Scientist: The target is the Chloroflexota bis(5'-nucleosyl)-tetraphosphatase (symmetrical) YqeK: MILMFLDTFPAGFHMTFTQGRFSEGNARPISLQDGAESELRARLAEVCPPRLMAHMDRVVEVADELATRWGLDVALARYMAQAHDVVRHFSDAEWLERAAAYGIEAGEVERAAPVLLHGPVGAEELQRKFGVTDPRVLHAVWWHTPGHPEYSPEAWAMFIADKVEPKKAKRWKALKKVHRTALEVGLEAAALRYVELRMKEGLREGYLIQPEMLATRNALLTRIGQNPD

The starting minibinder is: DDDDDDDLDDEEYPRAKREFIRLVRRIRRALRARANGNGRSGFDPQALGSLDNDSLRALLGSLIDFLSKDELEEFLYWYDMFYDDYFL

Structure prediction before any mutation:
Amino acid sequence: MILMFLDTFPAGFHMTFTQGRFSEGNARPISLQDGAESELRARLAEVCPPRLMAHMDRVVEVADELATRWGLDVALARYMAQAHDVVRHFSDAEWLERAAAYGIEAGEVERAAPVLLHGPVGAEELQRKFGVTDPRVLHAVWWHTPGHPEYSPEAWAMFIADKVEPKKAKRWKALKKVHRTALEVGLEAAALRYVELRMKEGLREGYLIQPEMLATRNALLTRIGQNPD
Amino acid sequence: DDDDDDDLDDEEYPRAKREFIRLVRRIRRALRARANGNGRSGFDPQALGSLDNDSLRALLGSLIDFLSKDELEEFLYWYDMFYDDYFL
């Protein structure tokens, strides 16, 4: 399994992804329990500030729209979206401390921008403190900033929803186009558009780029090719 | 749904983001200086991303001298668009 994963990507990027603890490929399909999303939301509201809850609520609605558009597991996509930002309100010090306590190794990029740890730390928090055991959810949350080469369609729906929810896309033409692409062409086409948009910005503005985002971009490009129709 | 004439293009968006990031850095420096002068332990100016707009308005309005009321509201407007991304 890990060896097969490494065979599909450049060695440097494969090493980073092998540090992830949750594998979607090992999960058996299970249905979410009725009321699971509402129960999770109530638990999150006890610890997350109202602004963060509102963001997650908007992401849930867009994930629902995208999952519905493509005939996906809507309950799963909604649940991933509800869960994805559980520790987004942490400080830099809190992300670093919690990552260390959980055995999450921060790379050069994450040490320079600890906010990039909120996916991995969040997935561990969900499992350890919120009783979330579905590996599909934990994997989606862990990788939701850079994406993942083997994301399911529901994980892509959550990923895109997080990027194009109404407040984020309010005034940015490029994100509105990502949203339209997701509805009209496909989720992976939209994800590729978004990832390339952010990599171009990073190069233009001198931002560090997660190696995992490059691996995600290359996997999407290979599957879609330069022939996006 | 509809494209708005006020929407930012690929040149305008990076410019607005750069201006916002410069303002965030200036605010963080000012908060750090005031925390040292006030003896407030435990406050992390880099935790601004976890605050809602009412909390930010109160914090910045009380601690930051270089923002007018209009500039503070403009900051809060852009905050929703930019700060949840990984600003470096």

Colleague: Every structure and every mutation's effect here is inferred by computer prediction, not measured.

Scientist: If we swap in L51R, does the binder hold the target any differently?

Colleague: Not really; the predicted hold is the same. The binder's loop residue Leu51 hydrogen-bonds through its backbone to the target's Arg51. The new arginine only grazes that residue, so this bond seems dispensable. We keep the starting design.

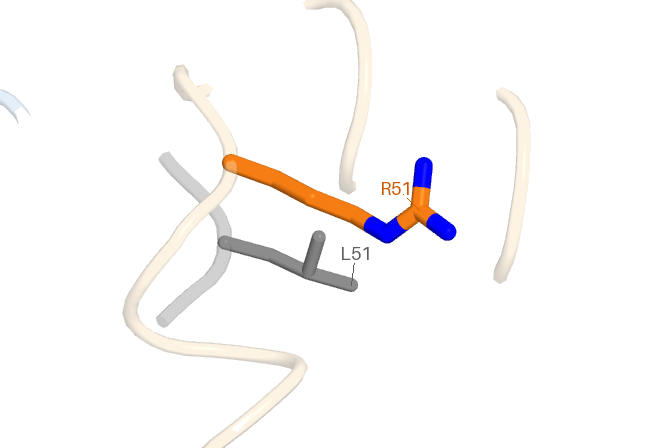
L51R, with the old binder laid onto the new pose, old side chain gray and new orange; target residues, blue in these close-ups, are too distant to be drawn. Only one of the repeated predictions is pictured each time, with dashes for its possible hydrogen bonds; the text counts only contacts that most of the models share.

Scientist: Is the binder worse after D7K?

Colleague: Yes, it is predicted to bind worse. The binder's loop residue Asp7 forms a salt bridge with the target's Lys176. Lysine still lies against the target, from Lys170 to Lys173, but gives up that bridge and brings positive charge into an already positive patch, which probably explains the loss.

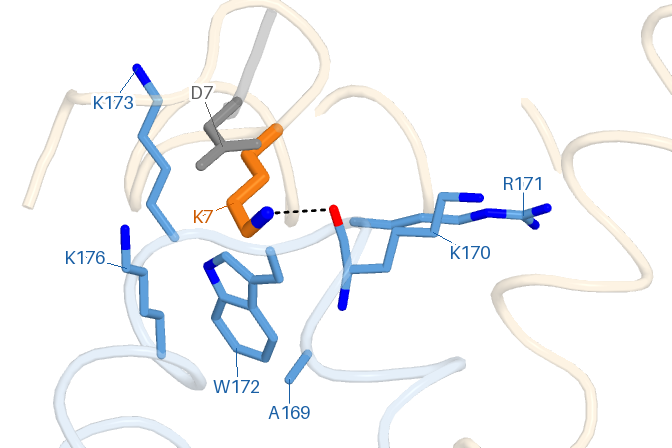
D7K beside target Lys170, Arg171, Trp172, Lys173 and Lys176.

Scientist: How do you rate D52Y, Y79F and L88Q together?

Colleague: Very harmful, most likely: no reliable complex is predicted. Beforehand, the binder's Tyr79, in helix 3, rests against the target's Arg51, while loop residues Asp52 and Leu88 make little or no contact. Those modest contacts don't explain the collapse, and no single mutation can be blamed.

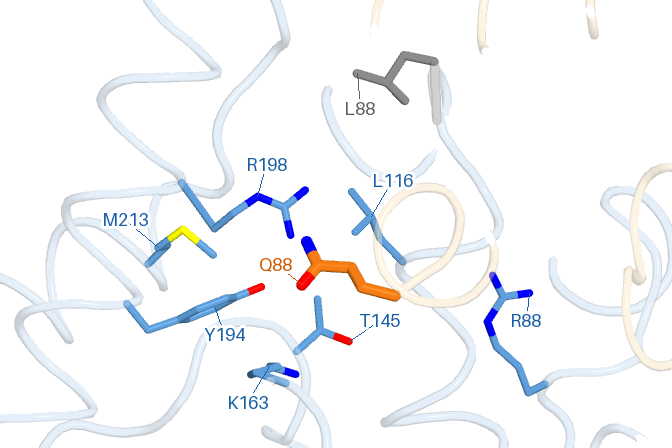
L88Q, laid onto the earlier design's pose, with target Arg88, Leu116, Tyr194, Arg198 and Met213.

Scientist: If we make P14H, do we lose affinity?

Colleague: No, we gain predicted affinity, and this becomes the running best. Pro14, in the binder's helix 1, only skims the target's Arg204 and Glu205. Histidine settles against both and against Glu201, and the binder's Tyr13 gains a hydrogen bond to target Arg198. A larger, polar ring plausibly covers this charged helix better.

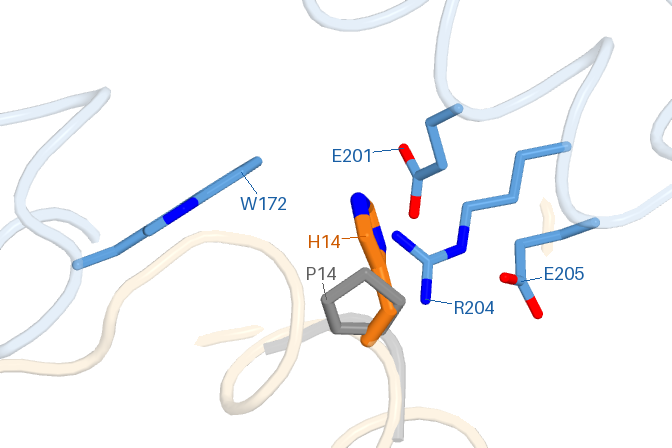
P14H with target Trp172, Glu201, Arg204 and Glu205.

Scientist: Does F87P tend to improve or spoil binding?

Colleague: Neither, by the prediction. Phe87, in the binder's tail, lies against the target's Glu201 and Tyr207. Proline keeps only the Tyr207 contact, suggesting the large ring is not essential.

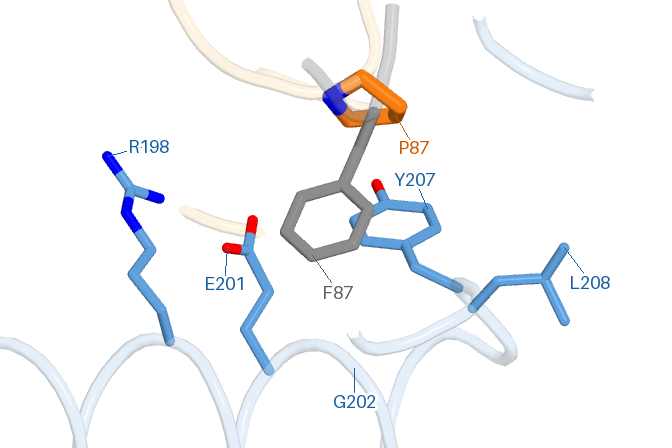
F87P near target Arg198, Glu201 and Tyr207.

Scientist: Evaluate the combined effect of Y13T, N53M and F87N on affinity.

Colleague: Predicted affinity drops sharply, with no trustworthy placement of the binder. In the running best, Tyr13 leans on the target's Trp172 and hydrogen-bonds to Arg198, while Asn53, in helix 2, hydrogen-bonds to target Arg51. Threonine lacks tyrosine's reach, methionine lacks asparagine's amide, and Phe87's ring goes too. Any of these could contribute.

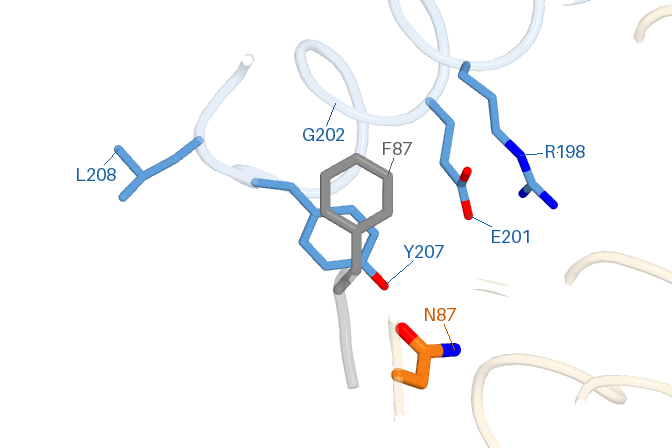
F87N, laid onto the earlier design's pose, near target Arg198, Glu201 and Tyr207.

Scientist: With F87Y swapped in, does the hold change?

Colleague: Not really, in the model. Tyrosine adds just a hydroxyl, yet loses the phenylalanine's steady contacts with target Glu201 and Tyr207. Those contacts apparently count for little.

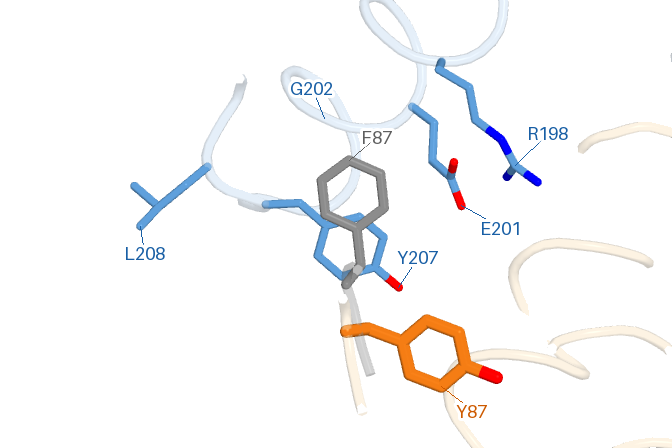
F87Y with target Arg198, Glu201 and Tyr207.

Scientist: Does Y77H make a worse binder than the running best?

Colleague: No, it is expected to bind about the same. Tyr77, in the binder's helix 3, sits against the target's Lys170 and Arg171 and hydrogen-bonds to the latter. The smaller histidine keeps the bond but loses the packing, at no evident cost.

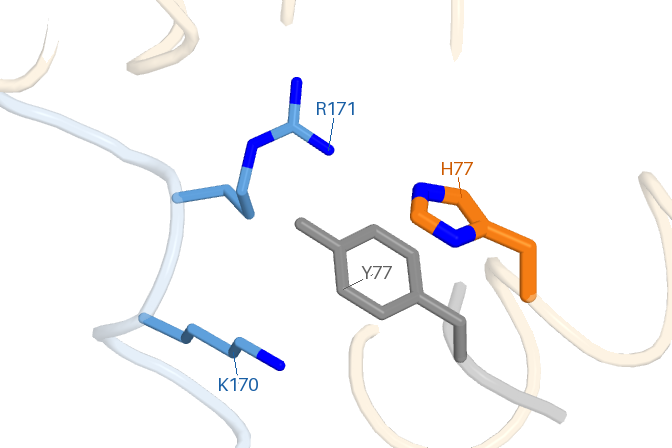
Y77H beside target Lys170 and Arg171.

Scientist: Rate F87V as a change to binding.

Colleague: Neutral, most likely, going by the prediction. Valine, like proline, keeps the contact with target Tyr207 and drops the one with Glu201. This position tolerates quite different shapes, and Phe87 stays.

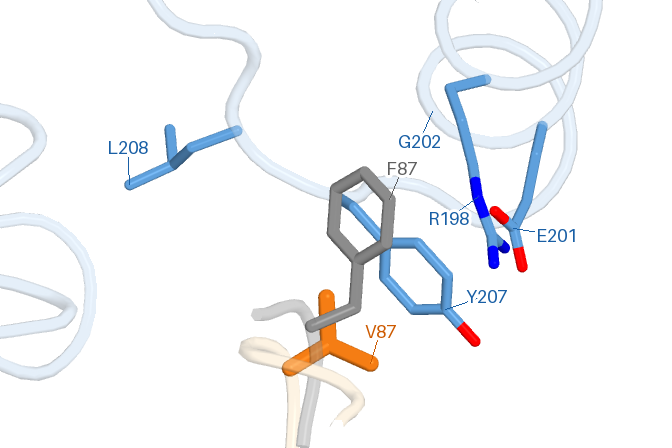
F87V near target Arg198, Glu201 and Tyr207.

Scientist: Does Y77V cost us affinity?

Colleague: No, computed affinity is kept. Valine hardly reaches target Lys170 or Arg171 and cannot supply the tyrosine's hydrogen bond, so even that bond looks optional. The binder's Glu74 gains a salt bridge with Arg171, which may compensate.

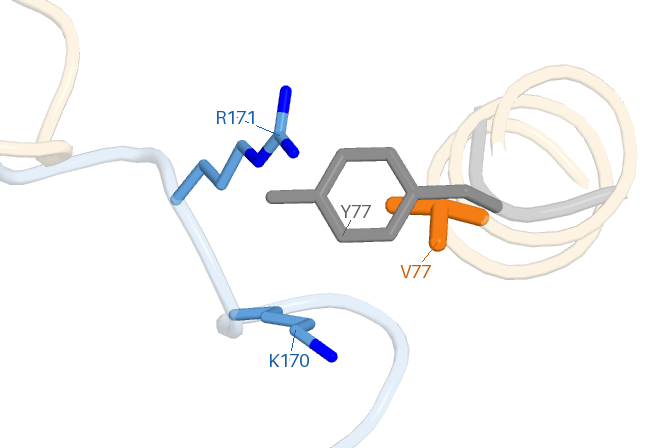
Y77V with target Lys170 and Arg171.

Scientist: Do N53D, M81A and Y83W together improve or spoil binding?

Colleague: They seem to do neither in the prediction. Asp53 turns the binder's hydrogen bond with target Arg51 into a salt bridge. In helix 3, Ala81 gives up methionine's packing against target Arg171 and Trp172, while Trp83 keeps the backbone hydrogen bond to target Arg88. A gain and a loss may cancel, or each may be small.

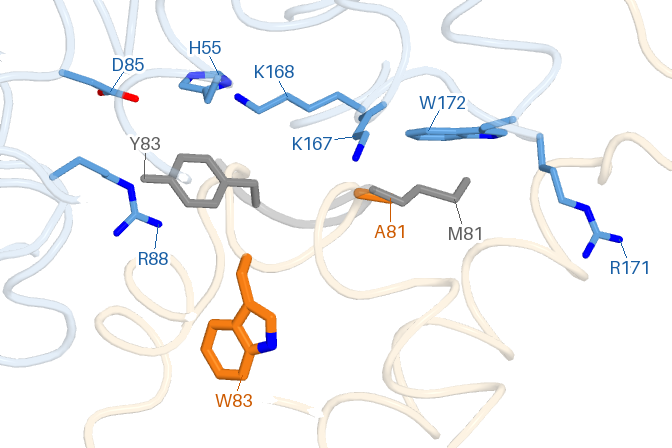
M81A and Y83W with target Arg88, Lys167, Lys168, Arg171 and Trp172.

Scientist: What do Q46S, Y79F and L88P together do to affinity?

Colleague: Predicted affinity increases, and all three enter the running best. The binder's loop residue Gln46 only brushes target Trp95, whereas the shorter serine hydrogen-bonds to the backbone of target Asp92. Tyr79 has no steady contact in the previous running best, but Phe79 lies against target Arg51. Pro88 just reaches target Ala112, where leucine had no lasting partner. The credit can't be divided, and Y79F also belongs to an earlier, much poorer combination, so its company matters.

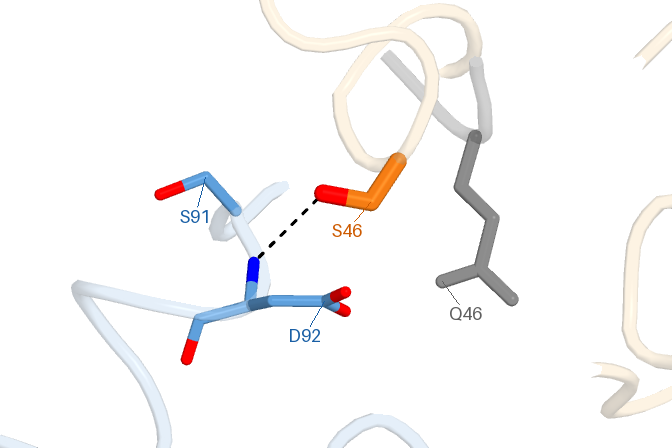
Q46S, with the old binder laid onto the new pose, beside target Ser91 and Asp92.

Scientist: If we swap in D6E, E11D and F79Q, is the hold any different?

Colleague: Not really; it is modelled as before. Binder position 6 hydrogen-bonds to target Arg171 through its backbone, which glutamate does equally well. Asp11 loses a faint contact with target Arg204, and Gln79 gives up most of the packing against target Arg51. A new hydrogen bond from binder Asp44 to target Ser91 may offset this.

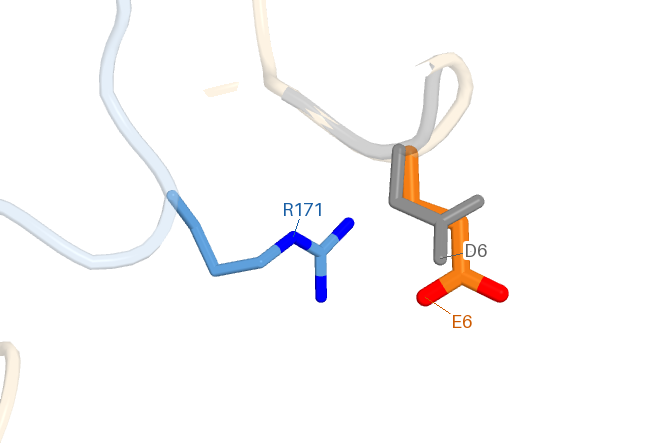
D6E beside target Arg171.

Scientist: Is binding worse after L56I?

Colleague: No, it is predicted to be about the same. Leucine and isoleucine are similarly sized and hydrophobic, and at this spot in the binder's helix 2 both make only glancing contact with target Arg51.

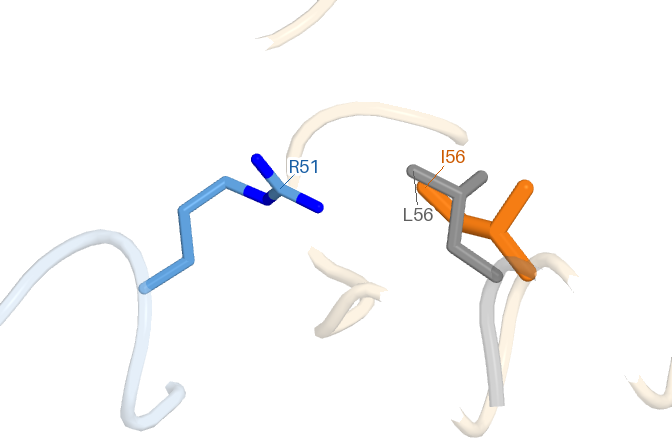
L56I near target Arg51.

Scientist: How would you rate D7Y, L51V and Y77F together?

Colleague: Harmful, most likely, as predicted binding falls. The binder's Tyr7 spreads across target Lys170 to Lys173 and Lys176, but loses the salt bridge. Val51 loses the backbone bond to target Arg51, and Phe77 trades a hydrogen bond with target Arg171 for packing. Positions 51 and 77 tolerate other single changes, whereas D7K hurts, so I suspect the missing negative charge, though this variant doesn't isolate it.

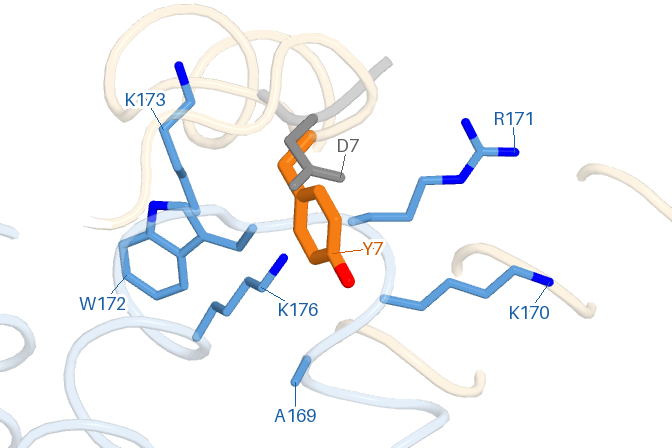
D7Y with target Lys170, Arg171, Trp172, Lys173 and Lys176.

Scientist: If we make D84F, do we lose affinity?

Colleague: No, we are predicted to gain it, and it joins the running best. Asp84, just after the binder's helix 3, forms salt bridges with target Arg88 and Lys168, but also sits near the target's negative Asp85 and Asp162. Phenylalanine nestles against target Arg51, Leu52 and Arg88, and its backbone hydrogen-bonds to Lys168. The binder's Tyr86 also gains contacts with target Thr145 and Arg198. Better packing and less repulsion apparently outweigh the lost bridges.

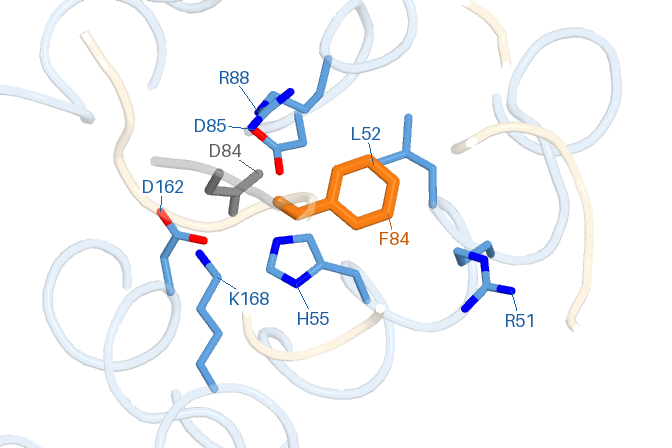
D84F among target Arg51, Leu52, Asp85, Arg88, Asp162 and Lys168.

Scientist: Does S50L tend to improve or spoil binding?

Colleague: It tends to spoil predicted binding. The binder's loop residue Ser50 rests on target Pro49, and leucine keeps that contact while adding His89. The contacts don't explain the decline; perhaps the loop accommodates a bulky hydrophobic side chain poorly. Ser50 stays.

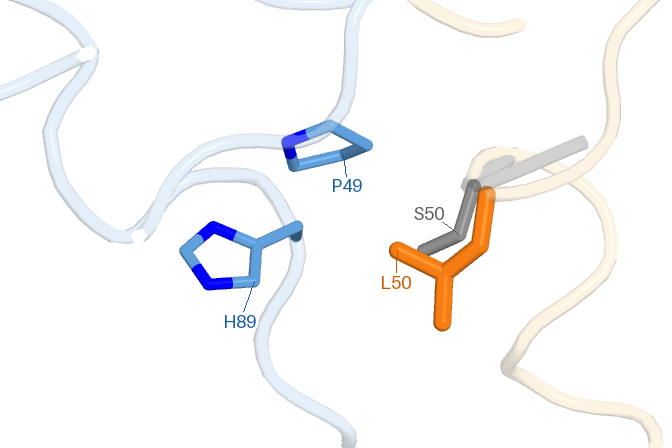
S50L beside target Pro49 and His89.

Scientist: Which design is best overall?

Colleague: The one carrying P14H, Q46S, Y79F, D84F and L88P. It has a confidently modelled interface and is predicted to bind far better than the start: DDDDDDDLDDEEYHRAKREFIRLVRRIRRALRARANGNGRSGFDPSALGSLDNDSLRALLGSLIDFLSKDELEEFLYWFDMFYFDYFP

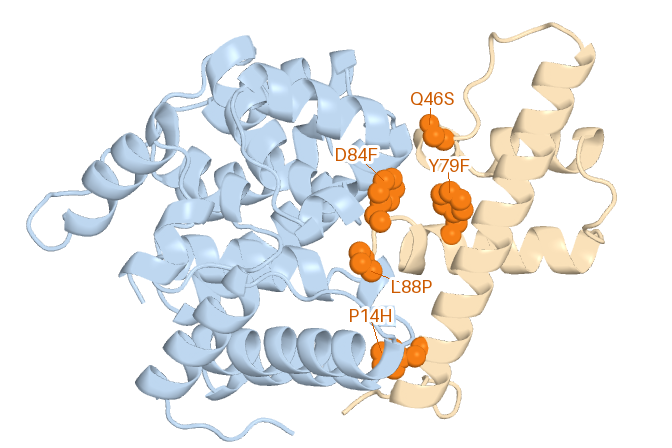
The whole final complex, target pale blue and binder pale orange, with side chains that differ from the start as orange spheres.

Scientist: So what does this target want from a binder?

Colleague: The predictions favor acidic side chains facing its positive patches: binder Asp7 with target Lys176 is best supported, while the pairs Asp3 with Arg180, Asp80 with Arg51 and Asp85 with Arg198 appear in the model but are untested. Binder Asp6 and Leu8 add backbone bonds to target Arg171.

In helix 1, they favor a polar ring, His14, against the target's Glu201, Arg204 and Glu205, with binder Tyr13 on target Trp172 and binder Lys17 and Arg18 pairing with those glutamates. At binder position 84, where the target mixes both charges with Leu52, they favor a hydrophobic ring over an acid. Ser46, Phe79 and Pro88 are supported only as a set, and binder positions 51, 56, 77 and 87 look fairly tolerant.

They argue against losing the acid at position 7, putting leucine at 50, or making either triple change that leaves no reliable complex. Extra contact alone does not guarantee better predicted binding.